TrfB repressor domain and an antibody Fv: a round-by-round look at the interface

Target, the TrfB transcriptional repressor protein domain-containing protein from a Gammaproteobacteria bacterium: MNAMNNDQFDKLSELIDSDGGPGAQGARLVLVEGVRAKEAAEVVGVTFQSVYKSVRRFKKAFELAKAVHQ

Starting antibody Fv, heavy then light variable domain: VH: DVQLKQSGSSLVQPSQSLSVTCTVSGFSLTSHLVHWVRQSPGKGLEWLGVIVSRGGTLYNAAFISRLSITKDNSKSQVFFKMNSLQARDTAIYYCARQTGGHPNTNGLDYWGQGTSVTVSS VL: DIQVTQTPSSLSASLGGKVTITCKTSQDLYKMVAWYQHKPGKGPRLLIHYASTLQPGIPSRFSGSGSGRDYSFSISNLEPEDIATYYCLQALLRRTFGGGTKLEIK

Modelled complex:
């Protein structure tokens, strides 16, 4: 099961003022497409750490956004 | 000296399967990703999928139900299989290496010679 | 799916001239764009990746630019060997090639 859809990812990217760089696009593959972070890093050509950092940042934003709506 | 060599051209009957083997040299399948792309008269170039170093795959959504990419790292071979071919699948099929070792690597820098596939009507 | 619209579909230009090819997309690609040259009987040749980064060995008369949903590719000082079909590739989610641009030199 994917953590979010592409539109949700784009909204979160705007909310957190992401630069949209390759690390963020690796996070998109993980969170929207269900790709493993190490494999996503290979596909977009960045380090695993860059992808992992971005995944954590987007996941935190998503959980906080849900909490705000309660 | 990077090379990707593909198995030869084939004639396929409708609803049958296509298998293409891509044998690589000059790099390791554990260090670079291999993609599959086809070129058809009606659509030009069309991306089909990728196999990553750990053996996971990412497919074009239009092909996911009938496409299988696998590999054997020790033989330096990538295997492409597509089921249920129709006339519109007549194309030249390529394997290609993704650039590596740098941030923002999103290009396919070395390509196989192509495998011409004709689906008879 | 990310839609990629490449224009024009064909081009005719003079030796020594300049041409520009455009790819528009249905969403921001964050510069995850590559450009390819494809000649009959050969595999495609990577010219530019990450929207504007020229591949080693590619002449500087090839260039790329753009951001967001709008990307451009140009060839200046056209030479006879530039007769080919050119494609953009979005590499954000999966991969999608543009429809191609057939370049002729008159």
């Amino acid at each position: 099961m994917n953590a979010m859809n592409n539109d949700q990812f784009d909204k979160l990217s705007e909310l957190i003022d992401s630069d949209g760089g390759p690390g963020a696009q690796g996070a998109r593959l993980v969170l929207v497409e269900g790709v493993r972070a190490k494999e996503a890093a290979e596909v977009v050509g960045v380090t695993f750490q860059s992808v992992y950092k971005s995944v954590r940042r987007f996941k935190k934003a998503f959980e906080l956004a849900k909490a705000v709506h309660q | 000296d990077v090379q990707l060599k593909q198995s030869g051209s084939s004639l396929v009957q409708p609803s049958q399967s296509l298998s293409v083997t891509c044998t690589v040299s000059g790099f390791s399948l554990t260090s670079h990703l291999v993609h599959w792309v086809r070129q058809s008269p009606g659509k030009g170039l069309e991306w089909l999928g990728v196999i990553v170093s750990r053996g996971g795959t990412l497919y074009n959504a239009a092909f996911i139900s009938r496409l299988s990419i696998t590999k054997d790292n020790s033989k330096s071979q990538v295997f492409f299989k597509m089921n249920s071919l129709q006339a519109r699948d007549t194309a030249i099929y390529y394997c290609a290496r993704q650039t590596g070792g740098h941030p923002n690597t999103n290009g396919l820098d070395y390509w196989g010679q192509g495998t011409s596939v004709t689906v008879s009507s | 799916d990310i839609q990629v619209t490449q224009t024009p579909s064909s081009l005719s230009a003079s030796l020594g001239g300049k041409v520009t090819i455009t790819c528009k997309t249905s969403q921001d690609l964050y510069k995850m764009v590559a450009w390819y040259q494809h000649k009959p009987g050969k595999g495609p040749r990577l010219l530019i990746h990450y929207a504007s980064t020229l591949q080693p060995g590619i002449p500087s008369r090839f260039s790329g630019s753009g951001s967001g949903r709008d990307y451009s590719f140009s060839i200046s000082n056209l030479e006879p060997e530039d007769i080919a079909t050119y494609y953009c590739l979005q590499a954000l989610l999966r991969r999608t090639f543009g429809g191609g641009t057939k370049l002729e030199i008159k």

Everything below, structures and outcomes alike, was computed; nothing was measured in an assay, and whether any of these designs really binds is unknown. H: and L: mark the binder's heavy and light chains, and residues without a prefix belong to the target. Numbers run sequentially along each chain as shown, so they won't match Kabat or similar antibody schemes.

The site combines helix and loop. One part is the stretch around D19, G20, G21 and P22, leading into a helix with Q25, R28, L29 and E33. The other runs from V35 through E39, E42 and V43 to the loop at G45. It is a mixed surface: small glycines, a few greasy side chains, and charges of both signs.

In the starting model, the heavy chain covered the second part. H:L33 sat against E42 and V43, H:V52 against E39, and H:S53 hydrogen-bonded to E42. H:R54 lay near K38, a like charge. The side chain of H:Q98 hydrogen-bonded to the backbone of E42 and V43, and H:N104 paired backbone to backbone with G45. The light chain took the first part, with L:Y30 on G20 and Q25, L:L92 on Q25 and R28, and L:L93 on R28 and L29. L:R94 formed a salt bridge with E33, and the side chain of L:R95 hydrogen-bonded to the backbone of V43.

Each round made one edit to the incumbent, the best design so far, and compared the two.

1. The first edit was L:Y30F, in CDR-L1. The tyrosine had rested on G20 and Q25, and the edit removes only its hydroxyl. The new version came out ahead in the prediction and became the incumbent. The modelled pose shifted, and L:F30 now lay against D19, G20, G21 and P22. L:L92 picked up P22, while H:R54 gained E39 through both packing and a backbone hydrogen bond. H:S53 lost a backbone hydrogen bond to E42. A likely reason is that a purely nonpolar ring suits the glycine and proline surface better than one carrying a polar group.

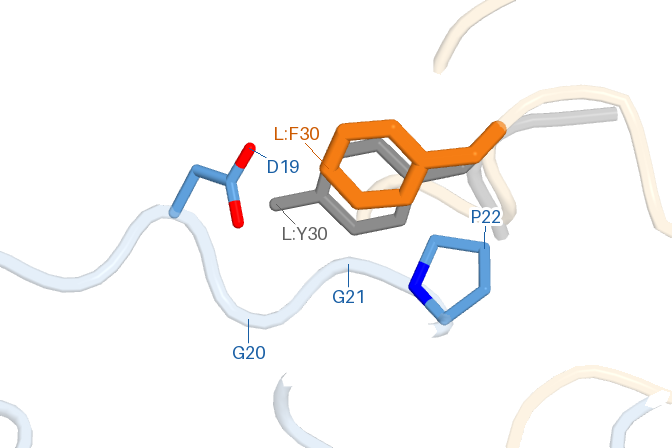
Close-up of L:Y30F with the old binder laid onto the new pose, near D19, G20, G21 and P22; the old side chain is gray, the new one orange and the target's residues blue. Only one of the repeated predictions is pictured each time, with dashes for its possible hydrogen bonds; the discussion ignores those that don't recur across predictions.

2. Next came H:L33H, in CDR-H1. In the incumbent, this leucine packed against E42 and V43. The histidine version was computed to be strongly unfavorable, so the leucine stayed. H:H33 still packed against the same two residues, so the contacts don't explain the size of the drop. Perhaps a polar ring is simply a poor stand-in for a flexible, greasy side chain here.

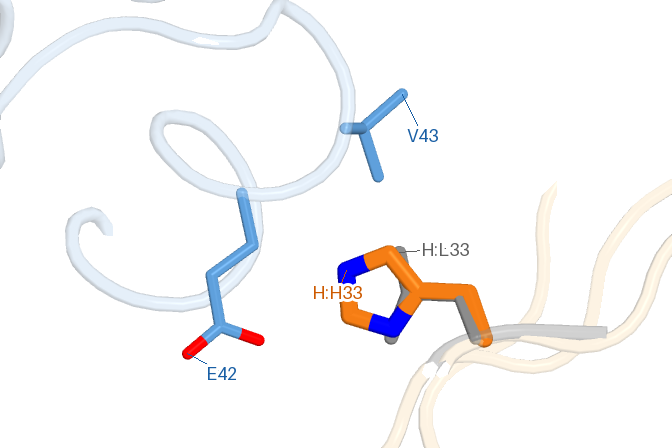
Close-up of H:L33H beside E42 and V43.

3. L:L92Y went into CDR-L3, where the leucine had been touching P22 and Q25. The edit came out behind in the prediction, and the incumbent kept its leucine. The pose moved again. L:Y92 held on to Q25, adding a backbone hydrogen bond, but gave up P22. On the heavy chain, H:R54 lost its contacts with E39 and H:L58 came away from L29, while H:S53 regained a backbone hydrogen bond to E42. The larger side chain may not fit without disturbing the rest of the interface.

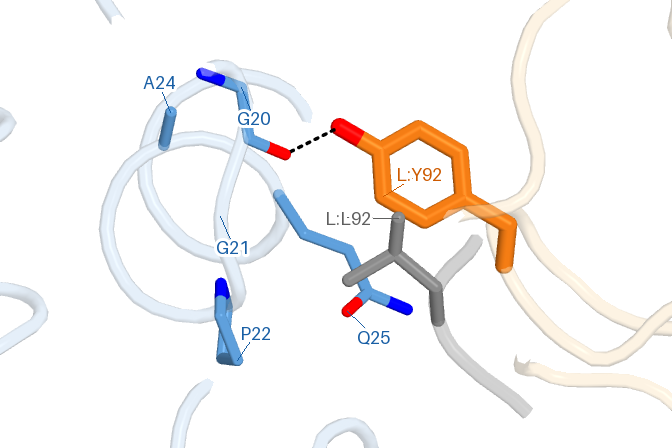
Close-up of L:L92Y with G20, G21, P22, A24 and Q25.

4. The edit in this round was H:R54G, in CDR-H2. The arginine lay along R36 and E39, close to the like charge of R36, and its backbone hydrogen-bonded to E39. Removing the side chain was computed to be favorable, and H:G54 joined the incumbent. The backbone hydrogen bond to E39 survived, since it never depended on the side chain, and H:L58 gained contact with V43. Relief from the repulsion between two positive charges is the plausible reason.

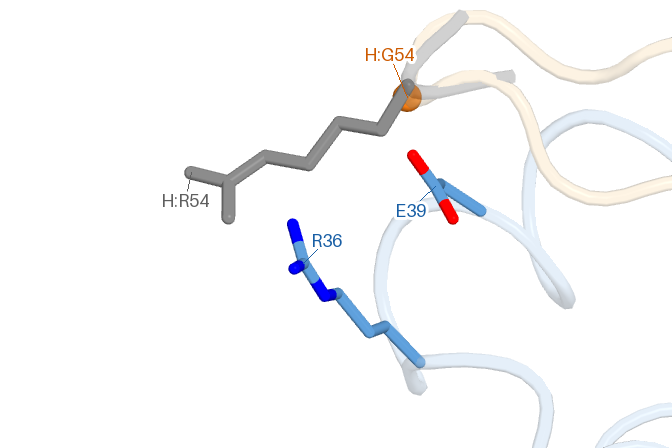
Close-up of H:R54G with R36 and E39.

5. L:R95Y replaced an arginine in CDR-L3 whose side chain hydrogen-bonded to the backbone of V43. The prediction showed no real change, and the incumbent stood. L:Y95 had no steady contact with the target, although H:S53 gained a backbone hydrogen bond to E42. The arginine's hydrogen bond therefore seems to be worth little overall, or its loss was offset elsewhere.

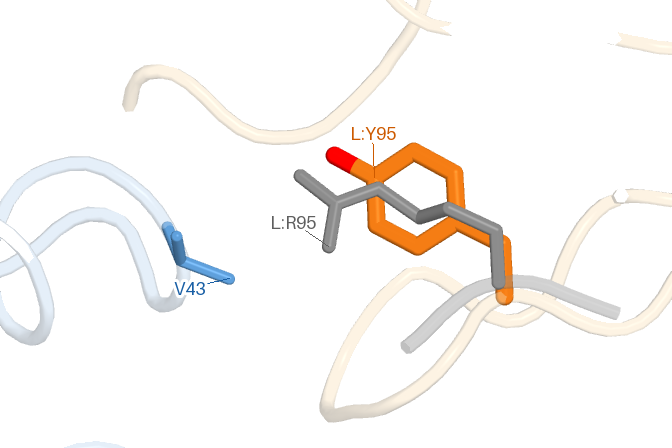
Close-up of L:R95Y near V43.

6. H:L33Y returned to the CDR-H1 leucine on E42 and V43, this time trying a larger ring with a hydroxyl. It fell far behind in the prediction and was dropped. The model did not settle on a placement it could trust, so there are no new contacts worth interpreting. The added bulk is one possible culprit, but that stays a guess.

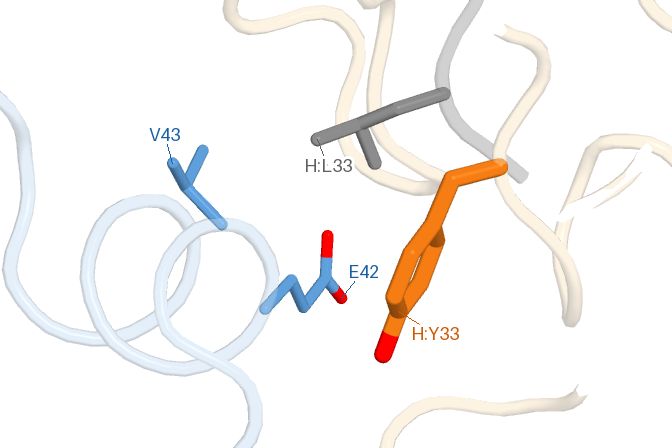
Close-up of H:L33Y near E42 and V43.

7. L:L93N swapped a greasy CDR-L3 side chain for a small polar one. The leucine had leaned on Q25 and L29. The two versions were predicted to be level, and the leucine was kept. L:N93 stayed against Q25 and hydrogen-bonded to it, but no longer reached L29. A polar contact apparently made up for a lost nonpolar one.

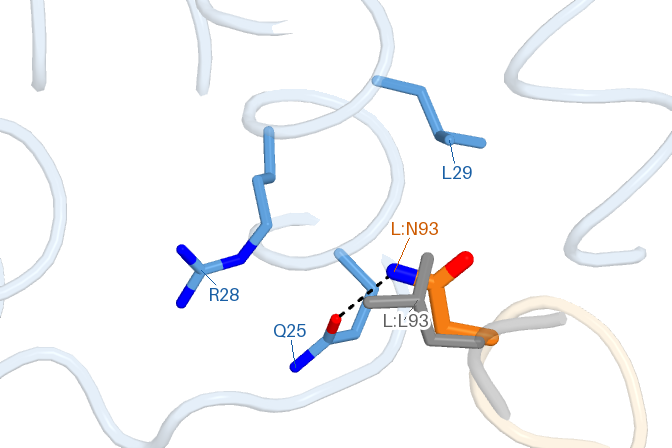
Close-up of L:L93N with Q25, R28 and L29.

8. L:F30I tested whether a branched aliphatic side chain could replace the ring in CDR-L1, which covered D19, G20, G21 and P22. The result was computed to be very unfavorable, and L:F30 remained. The isoleucine made only slight contact with those four residues. H:L58 also lost V43, while H:S53 gained a backbone hydrogen bond to E42. Isoleucine is just as nonpolar but smaller and not aromatic, so the ring's size and flat face probably matter.

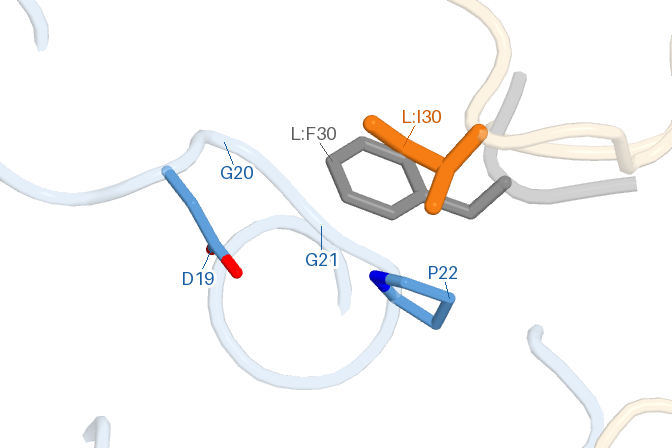
Close-up of L:F30I with D19, G20, G21 and P22.

9. H:L33Q put a flexible polar side chain where the leucine met E42 and V43. This one came out behind, though not by the wide margin seen with histidine and tyrosine, and the incumbent was unchanged. H:Q33 hydrogen-bonded to E42 and packed on it, and H:S53 added a backbone hydrogen bond to the same residue, but the contact with V43 was gone. Swapping nonpolar contact for polar contact looks like a losing trade at this spot.

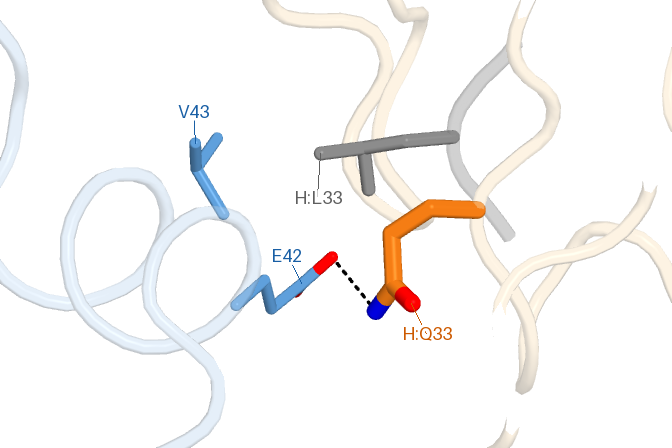
Close-up of H:L33Q with E42 and V43.

10. H:L33F kept the position nonpolar but replaced the leucine, still on E42 and V43, with a ring. The prediction put it far behind, so the leucine held its place. H:F33 actually touched more of the target, reaching E39 as well as E42 and V43. Around it, the hydrogen bond from H:S53 moved from E42 to E39, and H:L58 lost V43. Since phenylalanine is greasy, polarity can't be the whole story at this position; a bulky, rigid ring may crowd its neighbors.

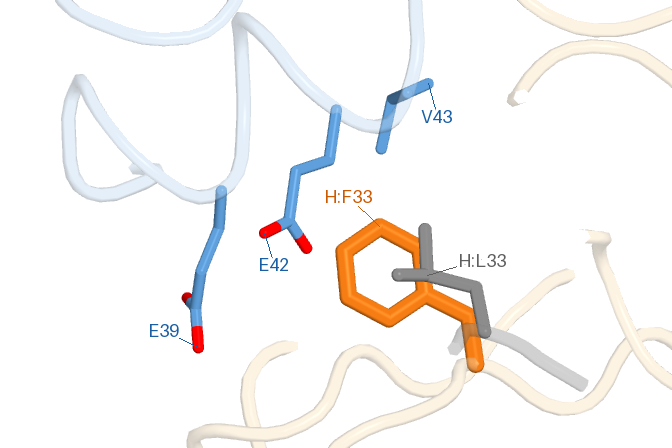
Close-up of H:L33F with E39, E42 and V43.

11. H:S53H enlarged a small CDR-H2 residue that hydrogen-bonded to E42. It was computed to be unfavorable, and the serine stayed. H:H53 kept a hydrogen bond to E42 and packed on it too, so the listed contacts give no reason for the loss. The larger side chain may carry a cost that they don't show.

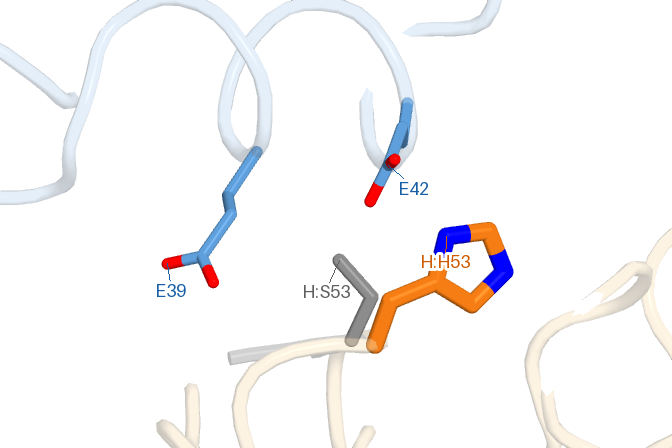
Close-up of H:S53H with E39 and E42.

12. L:F30E placed a negative charge where the CDR-L1 ring covered D19, G20, G21 and P22. The edit dropped far behind in the prediction and was not kept. L:E30 still packed on G21 and P22, but it sat near D19, which is also negative. Charge repulsion, together with the loss of the nonpolar ring, is a reasonable explanation.

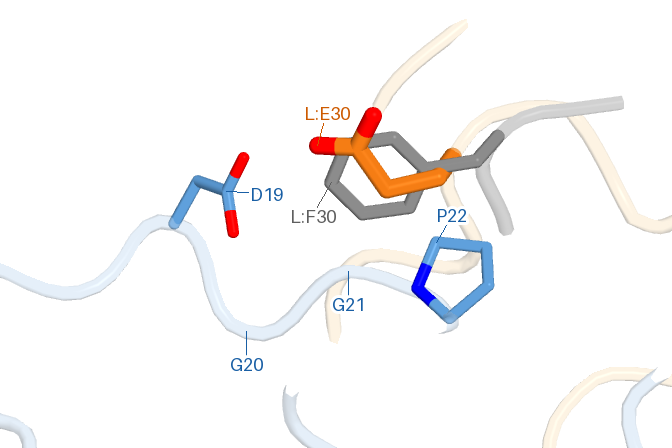
Close-up of L:F30E with D19, G20, G21 and P22.

13. H:V52L lengthened a CDR-H2 side chain that had been touching only E39. The longer version came out ahead in the prediction, and H:L52 became part of the incumbent. It packed on V35 and V43 as well as E39. The likely gain is extra nonpolar contact with the two valines, which the shorter side chain had not reached.

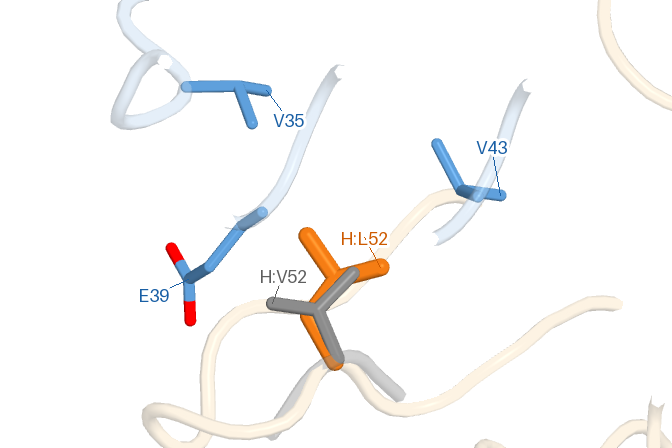
Close-up of H:V52L with V35, E39 and V43.

14. L:F30M tried a long, flexible, nonpolar side chain in place of the ring over D19, G20, G21 and P22. It was computed to be unfavorable, by less than isoleucine or glutamate, and the phenylalanine stayed. L:M30 made only light contact with D19, G21 and P22. L:L92 gained G21, but H:L52 lost V35. Length and greasiness alone don't seem to replace an aromatic ring here.

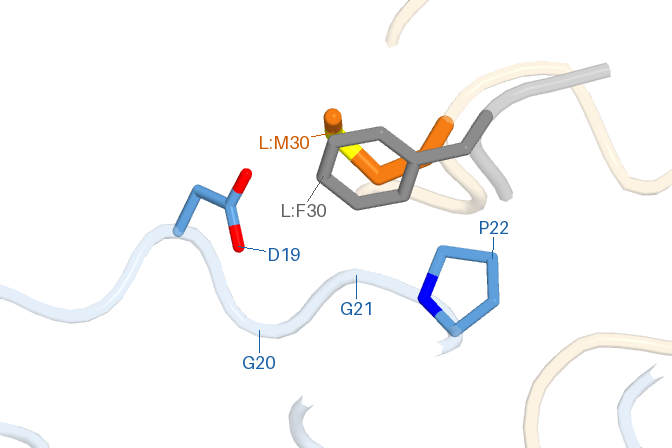
Close-up of L:F30M with D19, G20, G21 and P22.

15. H:G101P stiffened a CDR-H3 position that had no steady contact with the target. The prediction could not separate the two versions, and the glycine was retained. H:P101 made no steady contact either, which fits the flat result.

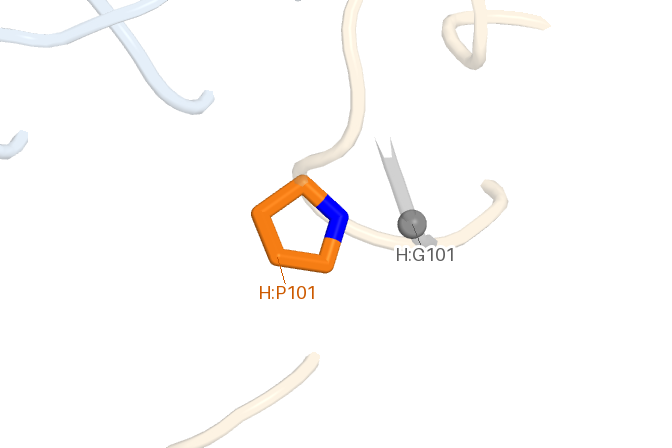
Close-up of H:G101P with the old binder laid onto the new pose; no target residue is close enough to be drawn.

16. L:R94L removed the CDR-L3 arginine that formed a salt bridge with E33. The outcome was a tie in the prediction, and the incumbent kept its arginine. L:L94 only grazed L29, and H:L52 lost V43. Losing a salt bridge at no predicted cost suggests that this one adds little on balance, perhaps because pairing the charges means stripping water from both.

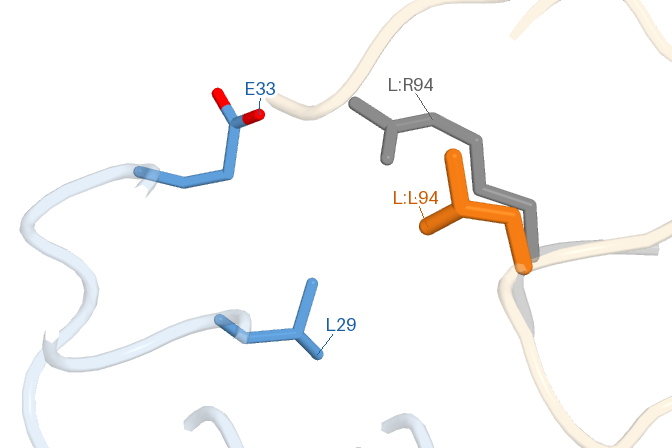
Close-up of L:R94L with L29 and E33.

17. L:L93N was tried again, now alongside H:L52, in a model where L:L93 packed on R28. Once more the two versions were predicted to be about equal, and the leucine stayed. L:N93 made only light contact with Q25 and R28, without the hydrogen bond to Q25 seen earlier. The position appears tolerant of either side chain.

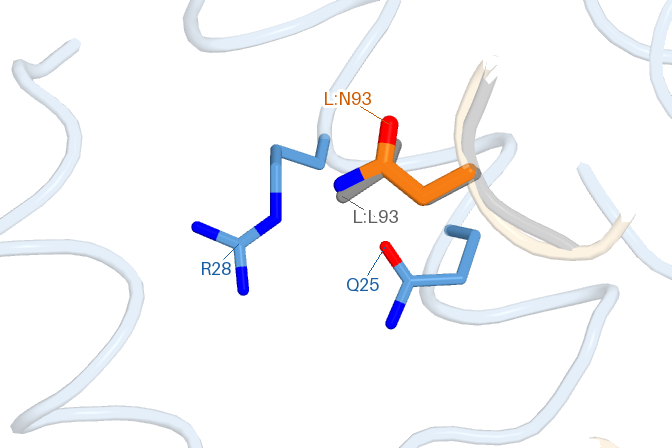
Close-up of L:L93N, in the design carrying H:L52, with Q25 and R28.

18. H:G54E put a negative side chain at the CDR-H2 glycine whose backbone hydrogen-bonded to E39. It neither gained nor lost in the prediction, so the glycine stayed. H:E54 formed a salt bridge with R36 and kept the backbone hydrogen bond, but it also packed close to E39, a like charge, and H:L52 lost V35. Attraction to one neighbor and repulsion from the other may roughly cancel.

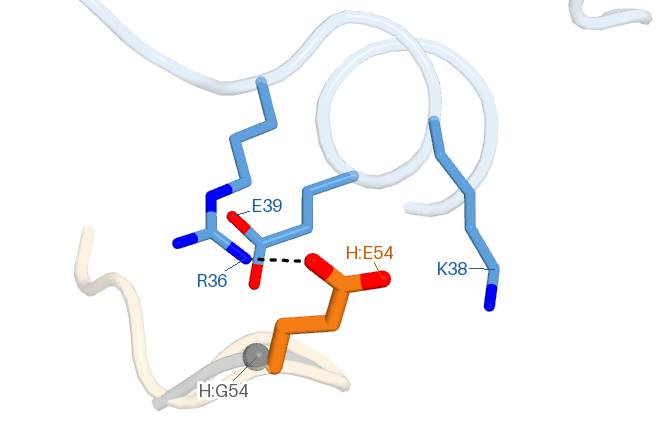
Close-up of H:G54E with R36, K38 and E39.

The best design overall was therefore the one carrying L:Y30F/H:R54G/H:V52L, computed to be far ahead of the start, with a confidently modelled interface: VH: DVQLKQSGSSLVQPSQSLSVTCTVSGFSLTSHLVHWVRQSPGKGLEWLGVILSGGGTLYNAAFISRLSITKDNSKSQVFFKMNSLQARDTAIYYCARQTGGHPNTNGLDYWGQGTSVTVSS VL: DIQVTQTPSSLSASLGGKVTITCKTSQDLFKMVAWYQHKPGKGPRLLIHYASTLQPGIPSRFSGSGSGRDYSFSISNLEPEDIATYYCLQALLRRTFGGGTKLEIK

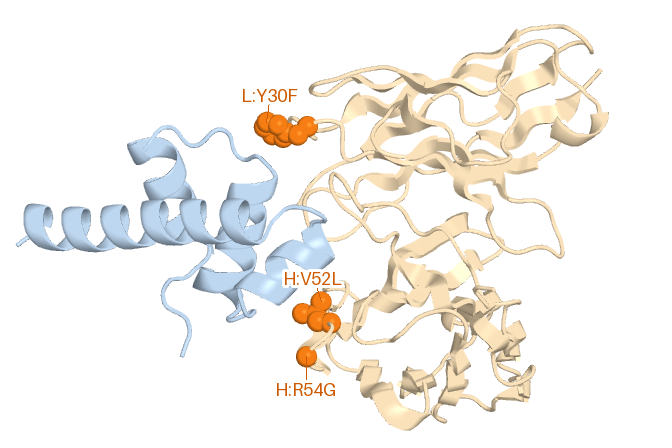
The whole final complex, with the target pale blue, the binder pale orange, and the side chains that differ from the start shown as orange spheres.

What does this target want from a binder? At the D19 to P22 stretch, the predictions favor a nonpolar aromatic ring, supplied by L:F30. Tyrosine, methionine, isoleucine and glutamate all came out behind phenylalanine there, so both the ring and the lack of a polar group seem to count. Beside it, L:L92 covers P22 and Q25, and the one larger replacement tried, tyrosine, was unfavorable.

Around E39, E42 and V43, the predictions favor aliphatic side chains of the right size. H:L33 should stay leucine: histidine, tyrosine and phenylalanine cost a lot, and glutamine cost less but still lost. H:L52 benefits from being longer than valine, probably because it reaches V35 and V43. H:S53 is best kept small, judging by the single histidine tested.

At H:54, avoid a positive charge near R36. Glycine is enough, because the backbone makes the hydrogen bond to E39, and glutamate brought no further predicted gain. Other positions look forgiving: L:L93 accepted asparagine twice, and L:R94, L:R95 and H:G101 each accepted the one change tried. Those are sensible places to adjust other properties, while H:Q98 and H:N104, which hydrogen-bond to the target's backbone, were never tested and are best treated as open questions.